# Side-chain preferences of an antibody Fv against a Synechococcales GP-PDE domain-containing protein

A largely helical surface that mixes acidic and aliphatic side chains poses a chemical problem: a binder must cover the nonpolar groups without stranding the neighbouring carboxylates away from water. The target here, a GP-PDE domain-containing protein from Synechococcales, or possibly one domain of it, presents such a surface. Structures and outcomes alike are computed rather than measured, with each effect drawn from comparing predicted interfaces.

Target sequence: MPYISPDSNTDRVFNNADSFAMVFDATWRKLTEKNTYETQNEKIISALDAMSDHPFMISSPETARQVATFRIRLLELD

Starting Fv: VH: EVQLVESGGGLVQPGGSLRLSCAASGFTYKSLRTHWVRQAPGKGLEWVAVISPALGETAYADSVKGRFTISADTSKNTAYLQMNSLRAEDTAVYYCARSNIETVRAFAYWGQGTLVTVSS VL: DIQMTQSPSSLSASVGDRVTITCRASQDISKGLAWYQQKPGKAPKLLIYSASSLESGVPSRFSGSGSGTDFTLTISSLQPEDFATYYCQQSSSNSATFGQGTKVEIK

Predicted structure:
Amino acid sequence: MPYISPDSNTDRVFNNADSFAMVFDATWRKLTEKNTYETQNEKIISALDAMSDHPFMISSPETARQVATFRIRLLELD
Amino acid sequence: EVQLVESGGGLVQPGGSLRLSCAASGFTYKSLRTHWVRQAPGKGLEWVAVISPALGETAYADSVKGRFTISADTSKNTAYLQMNSLRAEDTAVYYCARSNIETVRAFAYWGQGTLVTVSS
Amino acid sequence: DIQMTQSPSSLSASVGDRVTITCRASQDISKGLAWYQQKPGKAPKLLIYSASSLESGVPSRFSGSGSGTDFTLTISSLQPEDFATYYCQQSSSNSATFGQGTKVEIK
């Protein structure tokens, strides 16, 4: 059983792609609101750095970066 | 070329203060985490502090909490370590270090170090 | 707080020897482990990140393995330039705790 936080969103800490994607989307939106980045690439790097302690990033960093790239594409279409 | 340069080290009395700077150059990105790591003479590496300018997050080793403050000026691509209430055990070479995206939280880049000596 | 314990604290070896250094984390850190080499008077140099990924420019005789709590750095055939102190570092949290170091000396 993975660790379960008392927080209402318990799957944010799980080591899987869906948990990573949900936390990534929230992080991306938060960084977008700050609007402090000179380029899109700087924002991407900052988002990945912010995700660097997520279990999926630690265990599967190449896959996690691929998921992040896909999430950005989806978020920008919306 | 990518470079980190520490400055501001020197001799200071116990109870004194010093401010270290870590100037970064050649980095494409200004928002990456910057760490301070110190090494007392003849001893191992001790992590001191981190700042994430993107999230405004900081963290400190227990040995320095309440005495040291890390900050950053992203427009100058420079991080700072304000050291107050210095003690003899703070004597060390202070390195600044950065990761890159490929190394996650591992330190791919290190400065040359700046020596802080706390002695009466 | 995640503690990192290296073993051994020092070792003596000859050129050509296979050298193995271990590092144990006080809790599961997945693959969040890095290895560094440090020579006297120099800053540390990153060798291995994410437990087993070789940093660019690092010779292939260096390798890392492990996940969870137990990690190993291996030098397959020790060279004269490899006599140094080696540190592990947990890279899974904001606080980047280091092991106490392993000094590799010439026999």
């Amino acid at each position: 059983m993975p660790y379960i936080s008392p927080d209402s969103n318990t799957d944010r800490v799980f080591n899987n792609a869906d948990s990573f994607a949900m936390v990534f989307d929230a992080t991306w939106r938060k960084l977008t609101e700050k609007n402090t980045y000179e380029t899109q690439n700087e924002k991407i790097i900052s988002a990945l750095d912010a995700m660097s302690d997520h279990p999926f990033m630690i265990s599967s960093p190449e896959t996690a970066r691929q998921v992040a790239t896909f999430r950005i594409r989806l978020l920008e279409l919306d | 070329e990518v470079q980190l340069v520490e400055s501001g080290g020197g001799l200071v009395q116990p109870g004194g203060s010093l401010r270290l700077s870590c100037a970064a150059s050649g980095f494409t990105y200004k928002s990456l985490r910057t760490h301070w790591v110190r090494q007392a003479p003849g001893k191992g590496l001790e992590w001191v502090a981190v700042i994430s300018p993107a999230l405004g997050e900081t963290a400190y080793a227990d040995s320095v909490k309440g005495r040291f403050t890390i900050s950053a000026d992203t427009s100058k691509n420079t991080a700072y370590l304000q050291m107050n209430s210095l003690r003899a055990e703070d004597t060390a070479v202070y390195y600044c270090a950065r990761s890159n995206i490929e190394t996650v939280r591992a330190f791919a880049y290190w400065g040359q170090g700046t020596l802080v000596t706390v002695s009466s | 707080d995640i503690q990192m314990t290296q073993s051994p604290s020092s070792l003596s070896a000859s050129v050509g020897d296979r050298v193995t250094i271990t590092c144990r984390a006080s809790q599961d850190i997945s693959k969040g482990l890095a290895w560094y080499q440090q020579k006297p008077g120099k800053a540390p140099k990153l060798l291995i990140y994410s437990a087993s990924s070789l940093e660019s420019g690092v010779p292939s005789r260096f390798s890392g393995s492990g996940s969870g709590t137990d990690f190993t750095l291996t030098i397959s055939s020790l060279q004269p330039e490899d006599f140094a102190t080696y540190y592990c570092q947990q890279s899974s949290s904001n606080s980047a705790t280091f092991g106490q170091g392993t000094k590799v000396e010439i026999k």

Numbering is sequential along each chain. Binder residues are marked VH or VL, and all others belong to the target. Each variant is built on, and compared with, the best design so far, called the incumbent.

## CDR-H2 and the light-chain edge

VH S52H replaces a CDR-H2 serine that makes no steady target contact. The substitution is predicted to weaken affinity, and the starting design remains the incumbent. The variant has no reliable pose, so the cause is uncertain, but an imidazole may be too bulky for this position.

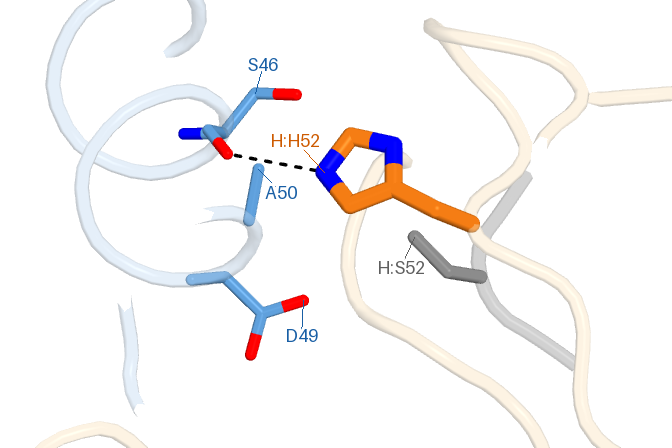
VH S52H near target Ser46, Asp49 and Ala50, with the old side chain gray, the new one orange and target residues blue. Here and below, any dashes link polar atoms that lie close in one sampled model; some don't hold up in repeat predictions, and the text doesn't count them.

VL S91Y replaces a CDR-L3 serine that also lacks a steady contact. This variant is predicted to bind more tightly and becomes the incumbent. The tyrosine just reaches Ile58. Elsewhere, VH Tyr29 gains a hydrogen bond to Asn41, and VH Arg33 gains a salt bridge to Asp53 while losing its hydrogen bond to the Asp49 backbone. With so little direct contact, the ring may act partly by settling neighbouring loops.

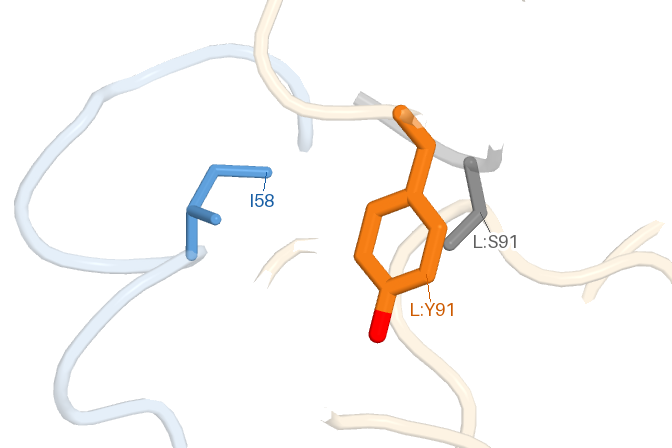
VL S91Y beside target Ile58.

VL S92R alters the next serine, which grazes Ile58. The expected consequence is essentially unchanged binding, and the substitution is not kept. The arginine packs against Ile58 and VH Arg33 regains its bond to the Asp49 backbone, yet the added contact brings no evident benefit.

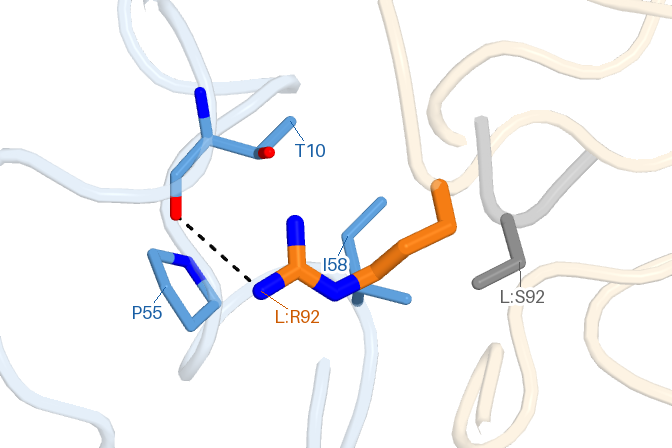
VL S92R with target Thr10, Pro55 and Ile58.

VL S30K/S92Q changes two serines lying lightly against Ser59 and Ile58, respectively. The pair amounts to a large predicted loss and is discarded. No dependable pose emerges. Longer polar side chains may crowd this edge, but the two effects cannot be separated.

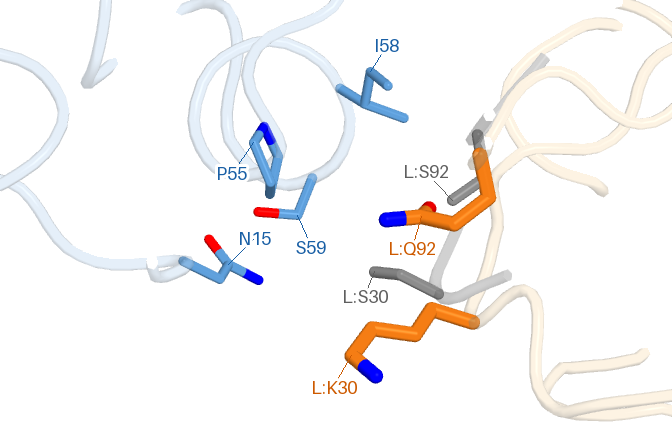
VL S30K/S92Q with target Asn15, Pro55, Ile58 and Ser59.

## Heavy-chain contacts around Asp49

VH L32W/L55N replaces two leucines, the first packed against Asp49 and the second against Lys30 and Ala50. Predicted affinity falls sharply, and the incumbent stands. The model cannot place this variant with confidence. The indole may be too large, or asparagine may be a poor replacement for a nonpolar contact.

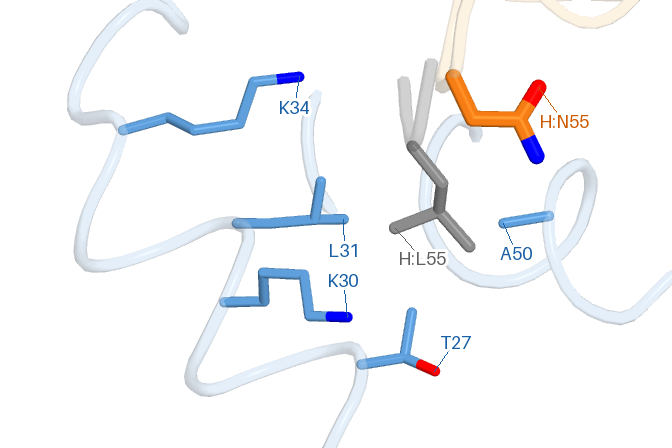
VH L55N, from the double variant, with target Thr27, Lys30, Leu31, Lys34 and Ala50.

VH I101V shortens a CDR-H3 isoleucine that packs against Ile45, Leu48, Asp49 and Arg65 and hydrogen-bonds to Arg65 through its backbone. Variant and incumbent are predicted to bind about equally, so isoleucine stays. Valine gives up the packing on Asp49 and Arg65 but retains Ile45, Leu48 and the backbone bond, which suggests that these are the contacts that matter most here.

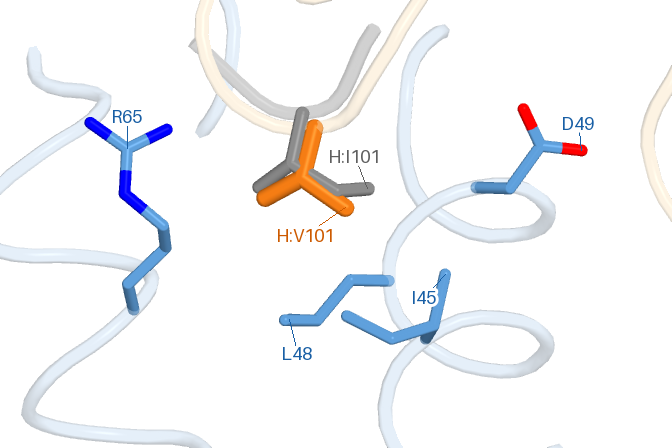
VH I101V with target Ile45, Leu48, Asp49 and Arg65.

VH S52A/R105K combines a change at the noncontacting CDR-H2 serine with one at a CDR-H3 arginine resting on Ser52 and Asp53. The modelled consequence is stronger binding, and both substitutions are carried forward. VH Lys105 keeps the Ser52 contact and forms a salt bridge with Asp53, while VH Ala52 brushes Asp49. VH Arg33 gains a salt bridge to Asp49 and a bond to its backbone, although a few heavy-chain contacts with Ser52 and Arg65 lapse. Better pairing with the two aspartates is a plausible reason, but neither substitution can be credited alone.

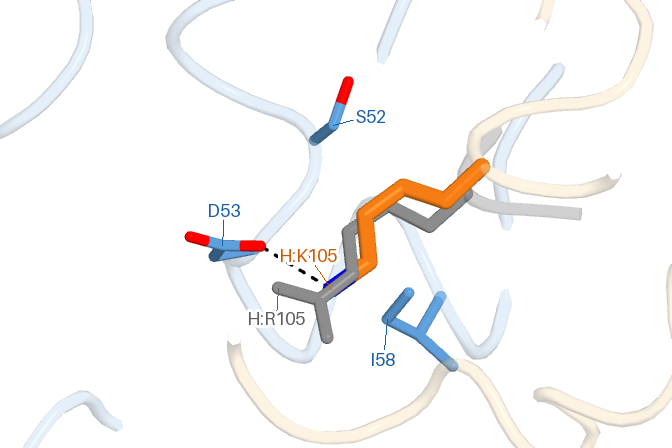
VH R105K, from the double variant, with target Ser52, Asp53 and Ile58.

VH S31R/R33H/E102Q/V104W alters four positions. VH Ser31 lightly touches Tyr37, Glu42, Ser46 and Asp49, and VH Arg33 forms salt bridges with both aspartates. VH Glu102 grazes Arg65, and VH Val104 packs against Pro61. The set registers as a heavy predicted loss and is dropped. Its pose is unresolved. A short, mostly neutral histidine is unlikely to reproduce the arginine's ion pairs, though the two enlarged side chains could also clash.

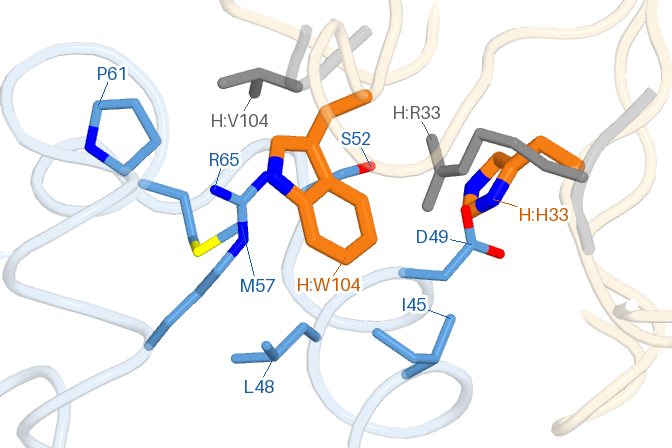
VH R33H/V104W, from the four-site variant, with target Ile45, Leu48, Asp49, Ser52, Met57, Pro61 and Arg65.

## The Asp53 region and the flanking contacts

VH K105N/VL S92L replaces the lysine that contacts Ser52 and pairs with Asp53, along with a serine that skims Asp53 and Ile58. The combination is expected to weaken affinity and is not adopted. The asparagine holds Ser52 but loses the salt bridge, the leucine remains as marginal as the serine, and VH Val104 picks up Ser52. The missing positive charge is the likelier cause, although it is not tested alone.

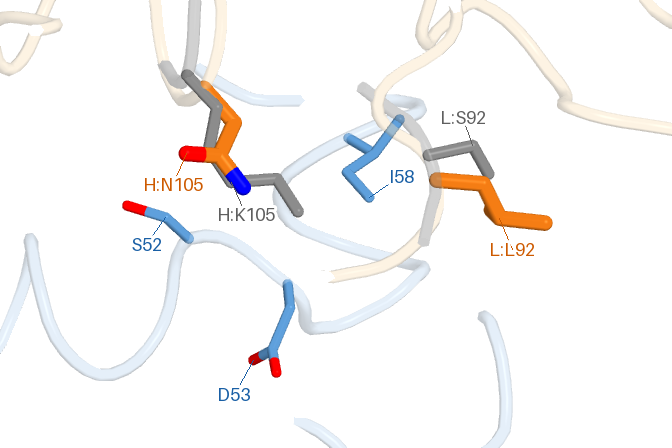
VH K105N/VL S92L with target Ser52, Asp53 and Ile58.

VH R33K/I101F with VL G32S/S50T changes the arginine bridging both aspartates and the isoleucine against Ile45, Leu48 and Asp49. The VL glycine and serine make only glancing contact with Ile58 and Pro61, respectively. This variant is predicted to bind far more weakly than the incumbent, which is retained. No trustworthy pose results. Lysine preserves the charge but lacks the broad hydrogen-bonding reach of a guanidinium, and phenylalanine may overfill the aliphatic patch; any of the four changes could contribute.

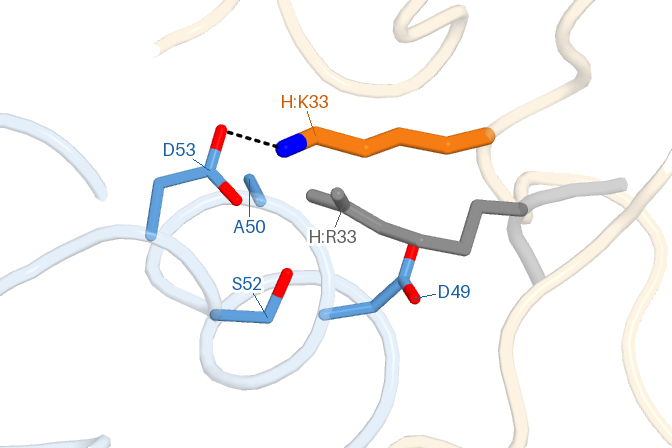
VH R33K, from the four-site variant, with target Asp49, Ala50, Ser52 and Asp53.

VH Y29F removes the hydroxyl from a CDR-H1 tyrosine packed against Asn41, Glu42 and Ile45. The computed consequence is strengthened binding, and this variant becomes the incumbent. Phenylalanine keeps Glu42 and Ile45 but not Asn41. The VH Ala54 backbone bond to Lys34 and the VH Ile101 contact with Asp49 also disappear. The contacts do not explain the gain.

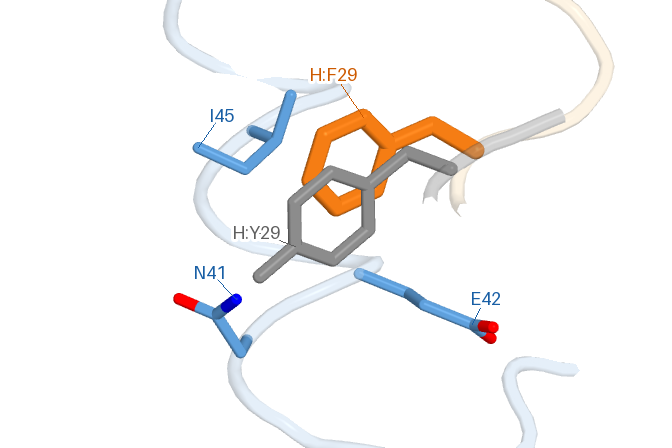
VH Y29F with target Asn41, Glu42 and Ile45.

VH L55R/K105I exchanges the leucine on Lys30, Leu31 and Ala50 and the lysine paired with Asp53. The prediction is a large loss for binding, and neither substitution is kept. The variant finds no well-defined pose. It plausibly suffers both from a positive charge introduced near Lys30 and from one removed beside Asp53.

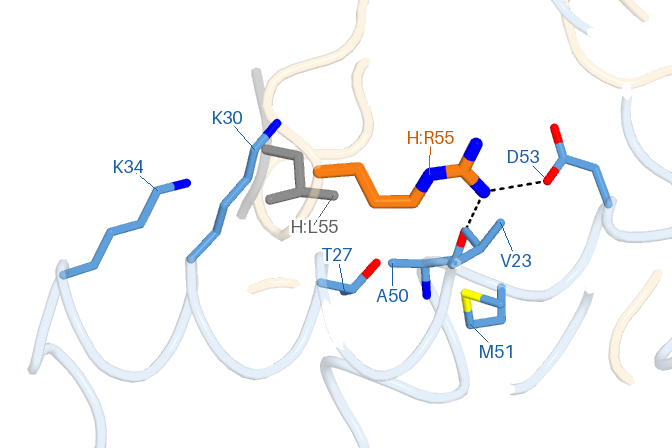
VH L55R, from the double variant, with target Val23, Thr27, Lys30, Lys34, Ala50, Met51 and Asp53.

## CDR-H1 and its partner loops

VH L32Y/A52S/S99T with VL S30P spans four loops. VH Leu32 packs against Asp49, VH Ala52 now has no steady contact, VH Ser99 grazes Asp49, and VL Ser30 grazes Ser59. The set is predicted to improve affinity and passes whole into the incumbent.

The pose shifts. VH Tyr32 packs against Ile45, VH Thr99 hydrogen-bonds to Asp49 and VL Pro30 rests on Ser59, while the restored VH Ser52 makes no steady contact. VH Thr28 gains a hydrogen bond to Glu42, and VH Lys30 meets Asn35. VH Arg33 loses its bond to the Asp49 backbone, but an unfavorable approach of VH Glu57 to Asp53 is relieved. Trading a leucine for a hydroxyl at the Asp49 carboxylate makes chemical sense, though the gain belongs to the set as a whole.

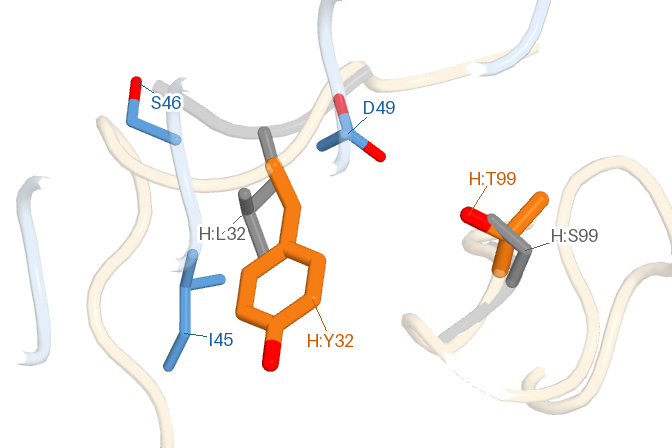
VH L32Y/S99T, from the four-site variant, with target Ile45, Ser46 and Asp49.

VH R33Y replaces the arginine that packs against Asp49, hydrogen-bonds to it through its own backbone and forms salt bridges with Asp49 and Asp53. The variant is expected to bind much more weakly than the incumbent and is set aside. No credible pose remains. As a single substitution, it isolates this position, and the likely reason is that a neutral ring cannot compensate two carboxylates.

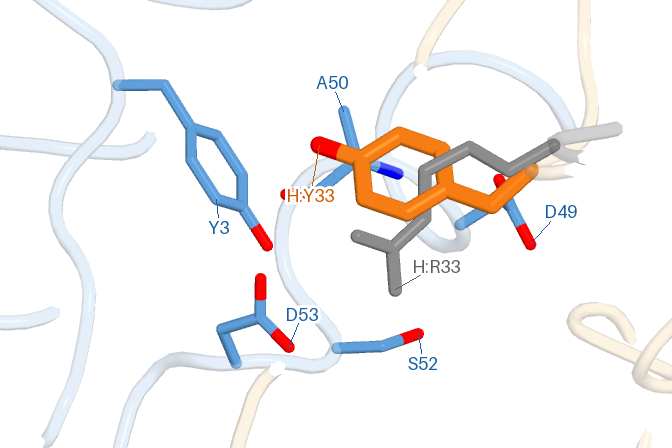
VH R33Y, laid onto the incumbent's pose, with target Tyr3, Asp49, Ala50, Ser52 and Asp53.

VL Y91S restores the starting serine in place of a tyrosine that now packs against Ile58. The computed consequence is greatly weakened binding, so tyrosine stays. Serine makes no steady contact, and VH Val104 loses Pro61 while VH Lys30 loses Asn35. The ring therefore appears to support the wider pose as well as covering Ile58.

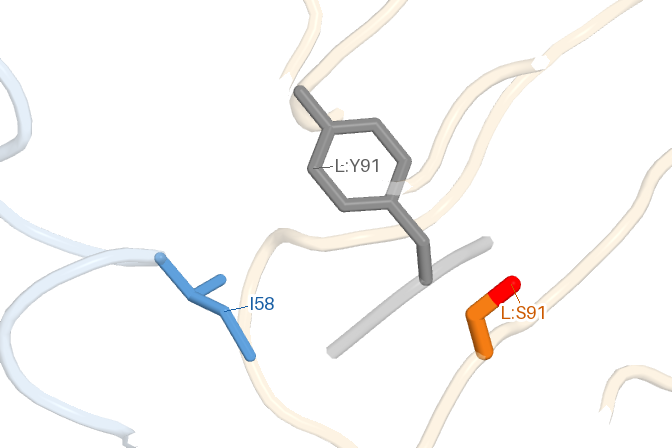
VL Y91S beside target Ile58.

## The interface as a whole

The best design carries VH Y29F/L32Y/S99T/R105K and VL S30P/S91Y. Its interface is modelled with confidence, and it is predicted to bind far better than the starting Fv.

Final Fv: VH: EVQLVESGGGLVQPGGSLRLSCAASGFTFKSYRTHWVRQAPGKGLEWVAVISPALGETAYADSVKGRFTISADTSKNTAYLQMNSLRAEDTAVYYCARTNIETVKAFAYWGQGTLVTVSS VL: DIQMTQSPSSLSASVGDRVTITCRASQDIPKGLAWYQQKPGKAPKLLIYSASSLESGVPSRFSGSGSGTDFTLTISSLQPEDFATYYCQQYSSNSATFGQGTKVEIK

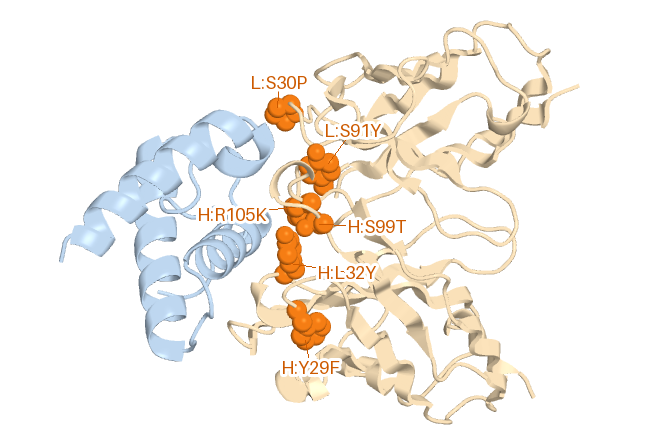
The whole final complex, with the target pale blue, the binder pale orange and side chains that differ from the start as orange spheres.

The predictions favor positive charge at the target's two aspartates, with arginine at VH 33 spanning Asp49 and Asp53 and lysine at VH 105 beside Asp53. Threonine at VH 99 adds a hydrogen bond to Asp49, although its contribution is not isolated.

Around these charges, the predictions favor nonpolar cover: tyrosine at VL 91 for Ile58, isoleucine or valine at VH 101 for Ile45 and Leu48, and phenylalanine over tyrosine at VH 29. VH Tyr32, Leu55 and Val104 and VL Pro30 also pack against the target, but their positions are varied only in combinations. Extra contact from VL 92 offers no clear advantage.

The changes to avoid, on these predictions, are tyrosine at VH 33, serine at VL 91 and histidine at VH 52. Evidence from combined substitutions also argues, less firmly, against other replacements of VH Arg33, a neutral VH 105, a polar or charged VH 55, and large aromatics at VH 101 or 104.